# Fitting a nanobody to a helical face of TusC

How do you cover a greasy patch of protein without stranding the charges around it? That is the problem posed by this site on TusC, a sulfurtransferase complex subunit from Idiomarinaceae. Its mostly helical surface mixes aliphatic and aromatic side chains with acidic and basic ones, which are costly to strip of water unless they find partners.

All structures and binding outcomes here are computed predictions, not laboratory measurements.

Target sequence: MTMKRIAILQCSAARDSATEALDIALALASFDYPVQLILSDEAVKSLLNQPSKRYAMLELLDAEPIAISSTNITDTTALPANIDTVIVSPQQLKHHLNQFDEVLQFS

Starting nanobody: QLQLVESGGGLVQAGGSMRLSCAASGFTDNSILGWHRQAPGKQRELVAKIFRALTQYDDSVKGRFTISRDNTKNTVYLQMNSLKVEDTAVYYCAAIDLSSEDLKIYWGQGTQVTVSS

Backbone model:
């Protein structure tokens, strides 16, 4: 049986929204779903300035690297080295999202 | 305080059925709840887990066991059908609070299930 590939799209750095997005991504990864947390625009701030230690748990649970889609962050050198990330430019984001079976958006 | 208390274990003949219950005091629907088991001389292994509408089962119990959760009673259940002697083990209720910083696993004290031939 092929598992659905799921994107968790976070568009805001608001604490409650960011916490719920990470909770759902961790839960899906724990159930062996192919899942990617995607931080768009302002949501990238969730990885800056002492981010939650829980972001690093996504890699340990074999989630896809956290996708960063921001006009201001164009490579991973500005991001914590212990958190597995990849860059998906804002111009590529729509095409990237189309590769998933489901997209859950958190704003 | 967070607490997991199992009940429902006992002796059952092969081919029989049994239902385990776990009172999951202090855990919310933002917790992964599950059942693990440990047979004598073996490592503890996952049997089934549930988070909201998501369920997962070990292949050895698929189609025979069903995990379910009643959030109004804060209780998780394991319905075990078509029991085999190899299902004999201590069954542990387990929980992960997703809001915890380290995804710590909480364990119950366990309930013995013995399947006789």
């Amino acid at each position: 049986m092929t598992m659905k590939r799921i994107a968790i799209l976070q568009c805001s750095a608001a604490r409650d929204s960011a916490t719920e997005a990470l909770d759902i991504a961790l839960a899906l990864a724990s159930f062996d779903y192919p899942v990617q947390l995607i931080l768009s625009d302002e949501a990238v701030k969730s990885l800056l300035n002492q981010p939650s230690k829980r972001y690093a748990m996504l890699e340990l649970l074999d989630a896809e690297p956290i996708a960063i889609s921001s006009t201001n962050i164009t490579d991973t050198t500005a991001l914590p080295a212990n958190i597995d990330t990849v860059i998906v430019s804002p111009q590529q984001l729509k095409h990237h999202l189309n590769q998933f079976d489901e997209v859950l958006q958190f704003s | 305080q967070l607490q997991l208390v199992e009940s429902g274990g006992g002796l059952v003949q092969a081919g029989g059925s049994m239902r385990l219950s776990c009172a999951a005091s202090g855990f919310t629907d933002n917790s992964i709840l599950g059942w693990h088991r440990q047979a004598p001389g073996k490592q503890r292994e996952l049997v089934a887990k549930i988070f909201r509408a998501l369920t997962q089962y070990d292949d050895s119990v698929k189609g025979r066991f069903t995990i379910s959760r009643d959030n109004t009673k804060n209780t998780v259940y394991l319905q075990m059908n078509s029991l085999k002697v190899e299902d004999t083990a201590v069954y542990y209720c387990a929980a992960i609070d997703l809001s915890s910083e380290d995804l710590k696993i909480y364990w119950g004290q366990g309930t013995q299930v013995t399947v006789s031939s």

Numbering is sequential along each chain, with no antibody scheme. Each variant is built from and compared with the parent, meaning the best design so far.

## Ile32 to Thr and Leu103 to His

With Ile32 to Thr and Leu103 to His installed, the nanobody is predicted to be a far inferior binder. In the parent, CDR1's Ile32 rests on target Phe31, and CDR3's Leu103 on target Leu26 and Met57. The variant cannot be placed reliably. Both substitutions bring polar groups to nonpolar contacts, so either could be responsible.

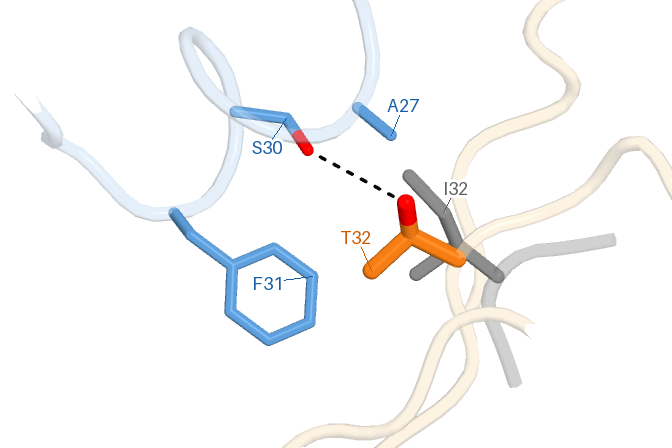
Ile32 to Thr, with the old side chain in gray, the new in orange, and target Ala27, Ser30 and Phe31 in blue. Here and below, any dashes link polar atoms that lie close in one sampled model; the text goes by what most predictions agree on, which may be fewer bonds.

## Phe51 to Val and Ser99 to Thr

Introduced together, Phe51 to Val and Ser99 to Thr severely compromise predicted affinity. CDR2's Phe51 spans target Ile24, Ala27 and Phe31, whereas Ser99 only grazes target Arg54. No dependable binding mode emerges. Losing the broad ring seems the likelier cause, though it is not tested alone.

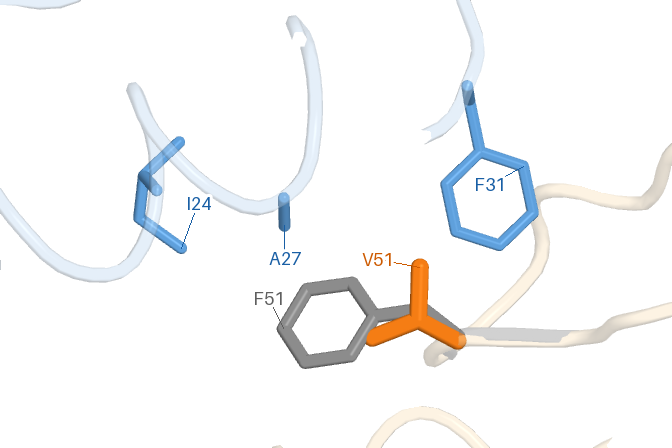
Phe51 to Val, overlaid on the parent's pose beside target Ile24, Ala27 and Phe31.

## Arg52 to Met and Leu98 to Asp

Here's what Arg52 to Met and Leu98 to Asp do: they sharply lower predicted affinity. The parent's Arg52 forms a salt bridge with target Glu20, while Leu98 lies against target Asp23 and Ala27 and hydrogen-bonds through its backbone to target Arg54. The variant's placement is uncertain. Methionine cannot keep the bridge, and aspartate probably repels Asp23.

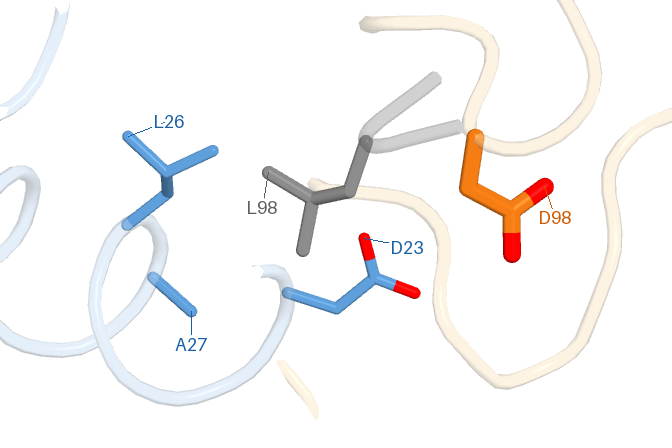
Leu98 to Asp, overlaid on the parent's pose beside target Asp23, Leu26 and Ala27.

## Ile50 to Pro and Glu101 to Lys

With Ile50 to Pro and Glu101 to Lys, expect a much poorer binder. The original residues are peripheral, Ile50 brushing target Phe31 and Glu101 target Lys53 and Arg54, yet no convincing complex forms. Proline may distort CDR2, and lysine may be repelled by the basic pair.

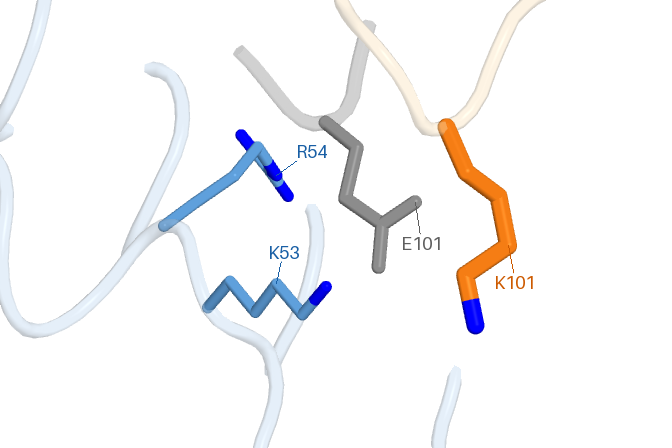
Glu101 to Lys, overlaid on the parent's pose beside target Lys53 and Arg54.

## Leu103 to Met and Lys104 to Pro

Introduced into CDR3, Leu103 to Met and Lys104 to Pro improve predicted affinity. Met103 keeps leucine's contacts with target Leu26 and Met57 and adds target Arg54. Position 104 has no steady partner before or after.

Elsewhere, binder Glu101 gains hydrogen bonds to target Ser52 and the Lys53 backbone, while Leu98 leaves target Asp23. Methionine's reach or proline's stiffening of the loop could explain the gain. Both substitutions carry forward.

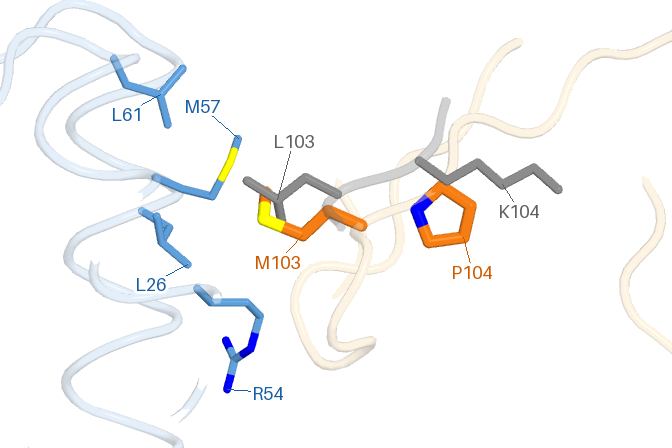
Leu103 to Met and Lys104 to Pro, with target Leu26, Arg54, Met57 and Leu61.

## Thr55 to Ile

Here's what Thr55 to Ile does: it raises predicted affinity. Either residue only skims target Phe31, so the effect may be indirect, through the seating of CDR2. Neighbouring Leu54 now reaches target Ala27, and Glu101 trades its contacts with target Ser52 and the Lys53 backbone for packing and a salt bridge with Lys53. Ile55 joins the parent.

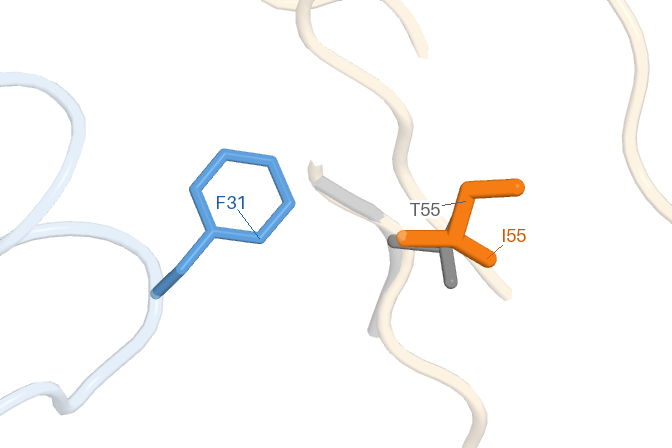
Thr55 to Ile beside target Phe31.

## Asn30 to Arg

With Asn30 to Arg installed in CDR1, the model gives a superior binder. A hydrogen bond to target Asp23 becomes a salt bridge, and binder Met103 also reaches target Leu61. The new charge sits near target Arg54, but pairing with the acid apparently outweighs that repulsion. Arg30 carries forward.

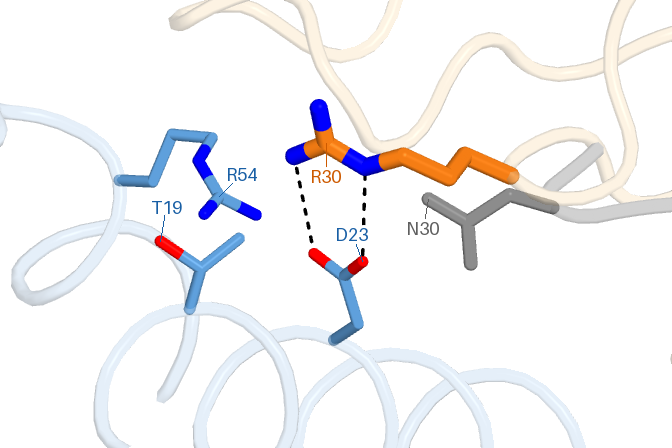
Asn30 to Arg among target Thr19, Asp23 and Arg54.

## Arg30 to Tyr

Introduced into this parent, Arg30 to Tyr badly compromises computed affinity. Tyrosine leans on target Asp23 with no salt bridge, and Met103 loses target Leu61. Covering a carboxylate without giving it a polar partner is probably expensive. Arg30 stays.

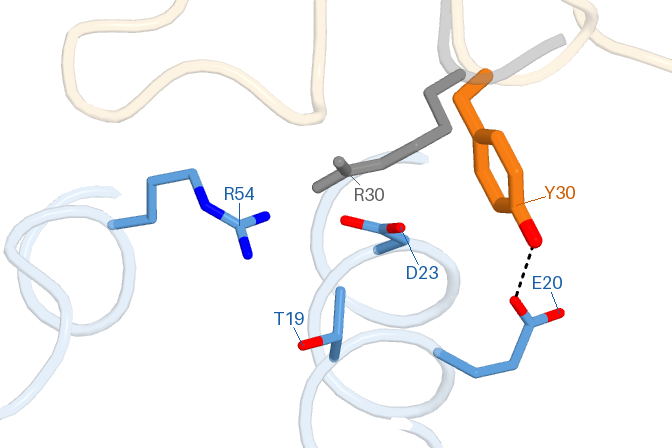
Arg30 to Tyr among target Thr19, Glu20, Asp23 and Arg54.

## Lys49 to Ile

Lys49 to Ile lowers predicted affinity drastically. In the parent, this CDR2 lysine hydrogen-bonds to the backbone of target Ser30 and lies against target Phe31. The variant has no trustworthy pose, plausibly because a short, branched hydrocarbon offers neither the reach nor the donor.

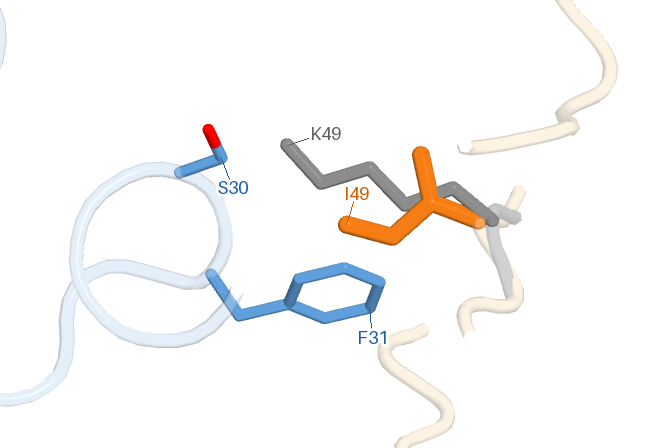
Lys49 to Ile, overlaid on the parent's pose beside target Ser30 and Phe31.

## Arg30 to Ser

With Arg30 to Ser installed, the nanobody is predicted to be an inferior binder. The salt bridge to target Asp23 becomes a hydrogen bond, and an added contact between Phe51 and target Ile24 does not compensate. Keeping a polar partner for the acid may be why serine costs less than tyrosine.

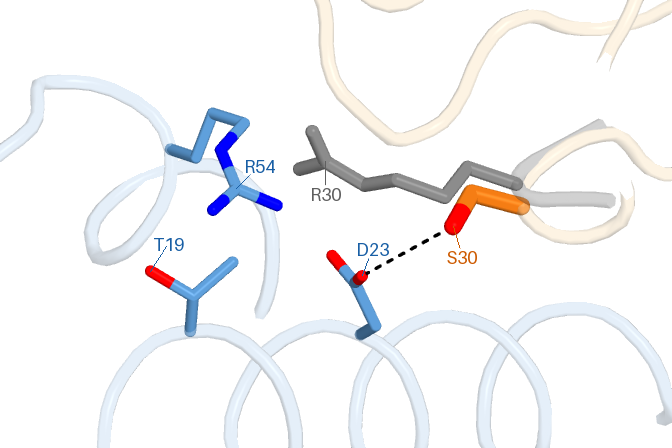
Arg30 to Ser near target Thr19, Asp23 and Arg54.

## Arg30 to Asn and Ser100 to Met

Together, Arg30 to Asn and Ser100 to Met compromise modelled affinity. Asn30 offers target Asp23 only a hydrogen bond, and Leu98 slips off target Ala27. Met100, like serine, hardly meets target Arg54. The lost salt bridge could suffice to explain this.

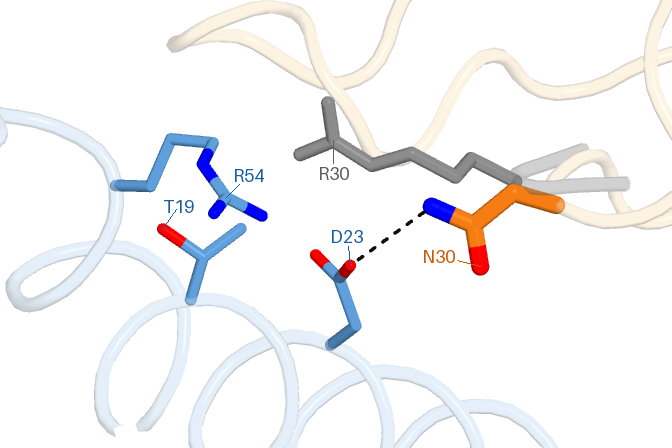
Arg30 to Asn near target Thr19, Asp23 and Arg54.

## Leu54 to Ala

Here's what Leu54 to Ala does: it greatly lowers predicted affinity. This CDR2 leucine nestles among target Ala27, Leu28, Phe31 and Tyr33, whereas alanine reaches only Phe31, presumably leaving a gap. In CDR3, Leu98 loses target Ala27 and Met103 loses target Leu61, although Glu101 regains hydrogen bonds to target Ser52 and Lys53.

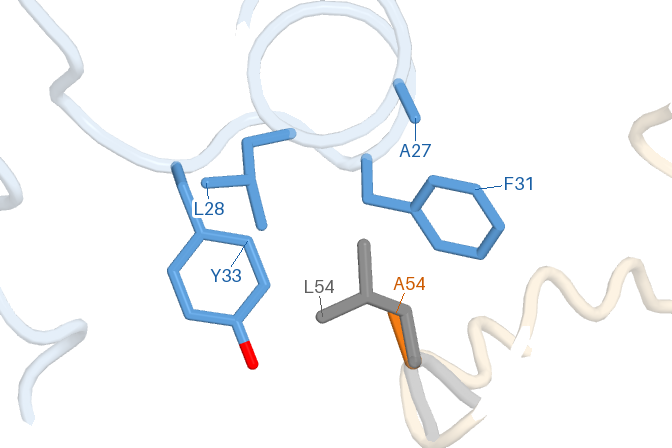
Leu54 to Ala against target Ala27, Leu28, Phe31 and Tyr33.

## Ser99 to Arg and Met103 to Leu

With Ser99 to Arg and Met103 to Leu, expect a weaker binder. Position 99 still only grazes target Arg54. Leu103 holds target Leu26 and Met57 but misses Leu61, and Leu98 loses target Ala27. Reduced packing or extra positive charge near Arg54 could be to blame.

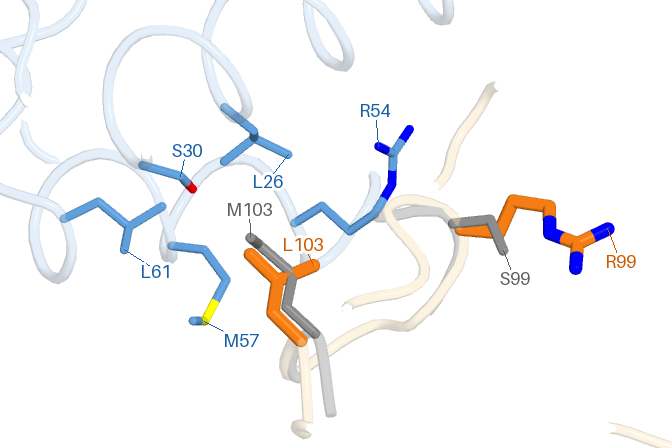
Met103 to Leu and Ser99 to Arg, with target Leu26, Arg54, Met57 and Leu61.

## Ser99 to Tyr

Introduced alone, Ser99 to Tyr compromises predicted affinity. Tyrosine exchanges a glancing contact with target Arg54 for packing against target Thr19, and Leu98 gains target Leu26. These added contacts do not explain the decline.

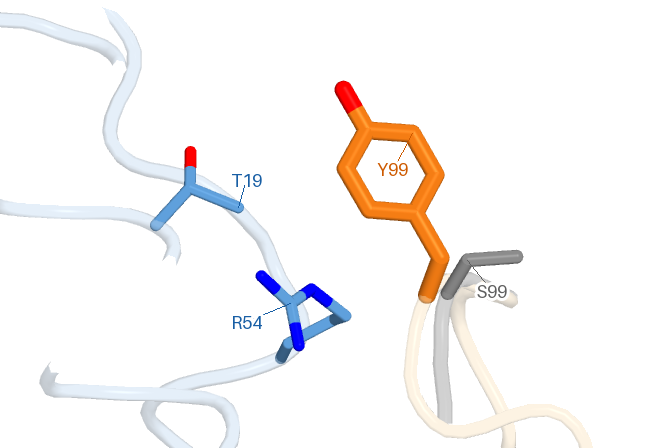
Ser99 to Tyr with target Thr19 and Arg54.

## Arg30 to Asn and Leu54 to Met

Arg30 to Asn with Leu54 to Met lowers computed affinity steeply. The salt bridge to target Asp23 reverts to a hydrogen bond, and Met103 loses target Leu61. Met54 keeps all of leucine's partners, yet the drop exceeds the earlier gap between Asn30 and Arg30. That suggests the more flexible methionine fits less well here.

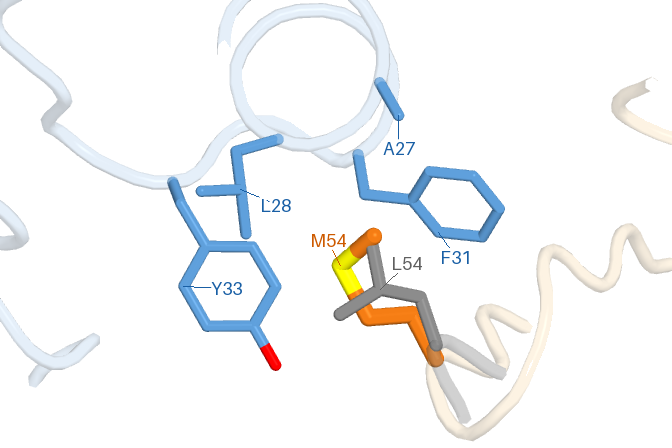
Leu54 to Met against target Ala27, Leu28, Phe31 and Tyr33.

## Leu54 to Pro and Leu98 to Asn

With Leu54 to Pro and Leu98 to Asn installed, the prediction is a far inferior binder. Pro54 retains target Leu28 and Phe31 but gives up Ala27 and Tyr33. Asn98 keeps the backbone bond to target Arg54 and swaps packing on Ala27 for a hydrogen bond to the target's Asp23 backbone. Binder Ile32 and Phe51 gain packing, apparently too little to replace the leucines.

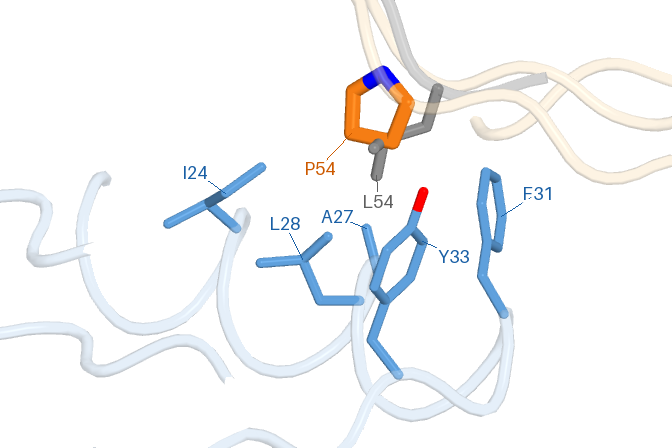
Leu54 to Pro against target Ala27, Leu28, Phe31 and Tyr33.

## Leu98 to Val

Introduced into CDR3, Leu98 to Val roughly conserves predicted affinity. Packing moves from target Ala27 to Asp23 and Leu26, and the backbone hydrogen bond to target Arg54 survives. One nonpolar fit seems to replace another. With no clear gain, the parent keeps leucine.

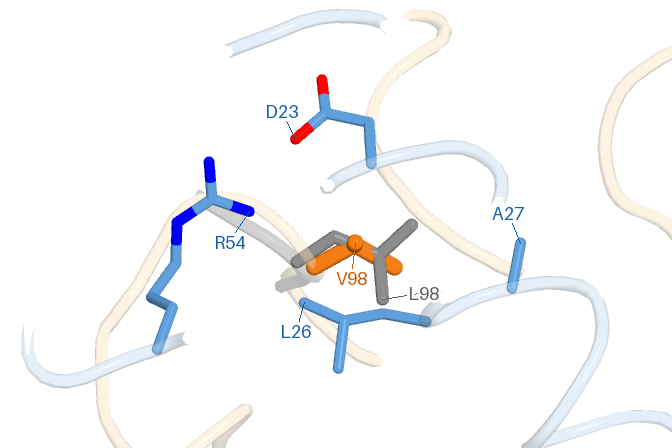
Leu98 to Val among target Asp23, Leu26, Ala27 and Arg54.

## Phe51 to Ile and Leu54 to Phe

Here's what Phe51 to Ile and Leu54 to Phe do: they sharply lower modelled affinity. Ile51 still meets target Ala27 and Phe31, but Phe54 abandons target Ala27 and Tyr33 for Ile24. Binder Gln56 switches its hydrogen bond from target Asp32 to the Phe31 backbone. Both substitutions are hydrophobic, so shape is the likely problem.

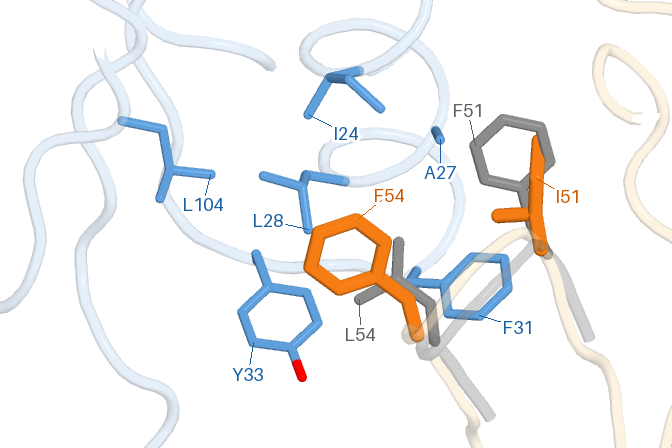
Leu54 to Phe and Phe51 to Ile, with target Ile24, Ala27, Leu28, Phe31 and Tyr33.

## Arg30 to Asn and Glu101 to Arg

With Arg30 to Asn and Glu101 to Arg, the nanobody is expected to bind less well. Asn30 again only hydrogen-bonds to target Asp23. Arg101 lies against target Lys53 as glutamate does, but brings like charges together, and binder Arg52 loses its salt bridge to target Glu20. Either substitution may contribute.

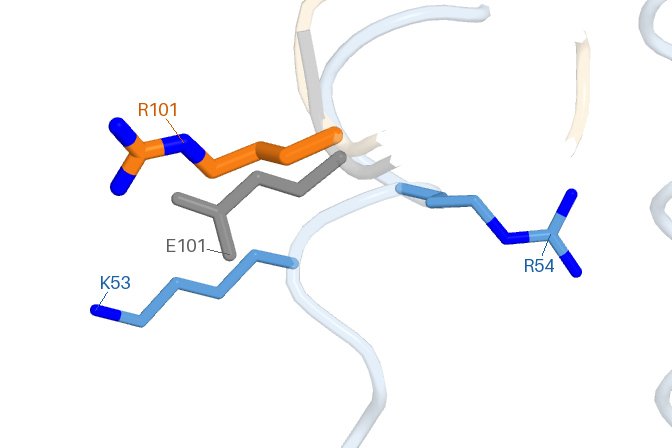
Glu101 to Arg beside target Lys53 and Arg54.

## What this target wants

The best design carries Asn30 to Arg, Thr55 to Ile, Leu103 to Met and Lys104 to Pro. It is predicted to bind far better than the starting nanobody, with a confidently modelled interface.

Its sequence: QLQLVESGGGLVQAGGSMRLSCAASGFTDRSILGWHRQAPGKQRELVAKIFRALIQYDDSVKGRFTISRDNTKNTVYLQMNSLKVEDTAVYYCAAIDLSSEDMPIYWGQGTQVTVSS

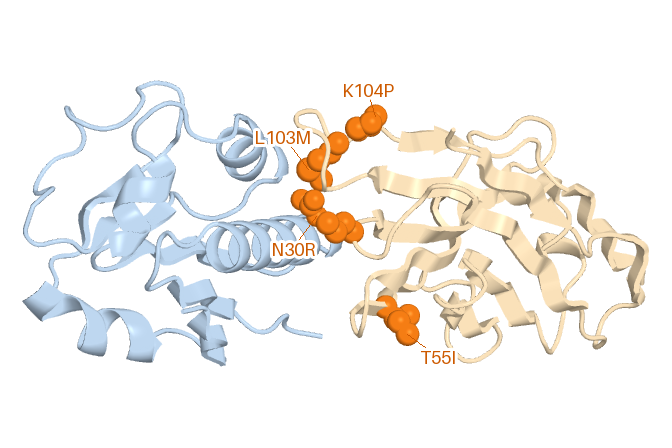
The final complex, with TusC in pale blue, the nanobody in pale orange and its substituted side chains as orange spheres.

The predictions favor a closely fitted nonpolar cover over target Ala27, Leu28, Phe31 and Tyr33, supplied by binder Ile32, Phe51 and Leu54, with Ile55 apparently helping indirectly. Every variant that replaces Leu54 fares much worse, although only alanine is tested alone. In CDR3, they favor leucine or valine at 98, and Met103, accompanied by Pro104, reaching across target Leu26, Met57 and Leu61.

Around that core, they favor matched polar partners: binder Arg30 for target Asp23, Arg52 for target Glu20, Lys49 for the target's Ser30 backbone and Gln56 for target Asp32. Binder Glu101 suits the basic edge at target Lys53, though the final model shows packing there without a salt bridge.

They argue against removing the charge at binder positions 30 or 49, shrinking Leu54, or placing tyrosine at 99. Paired substitutions also caution against polar residues at 32, 98 and 103, proline in CDR2, and positive charge at 101. On this surface, predicted affinity seems to follow shape and charge matching more closely than added contact.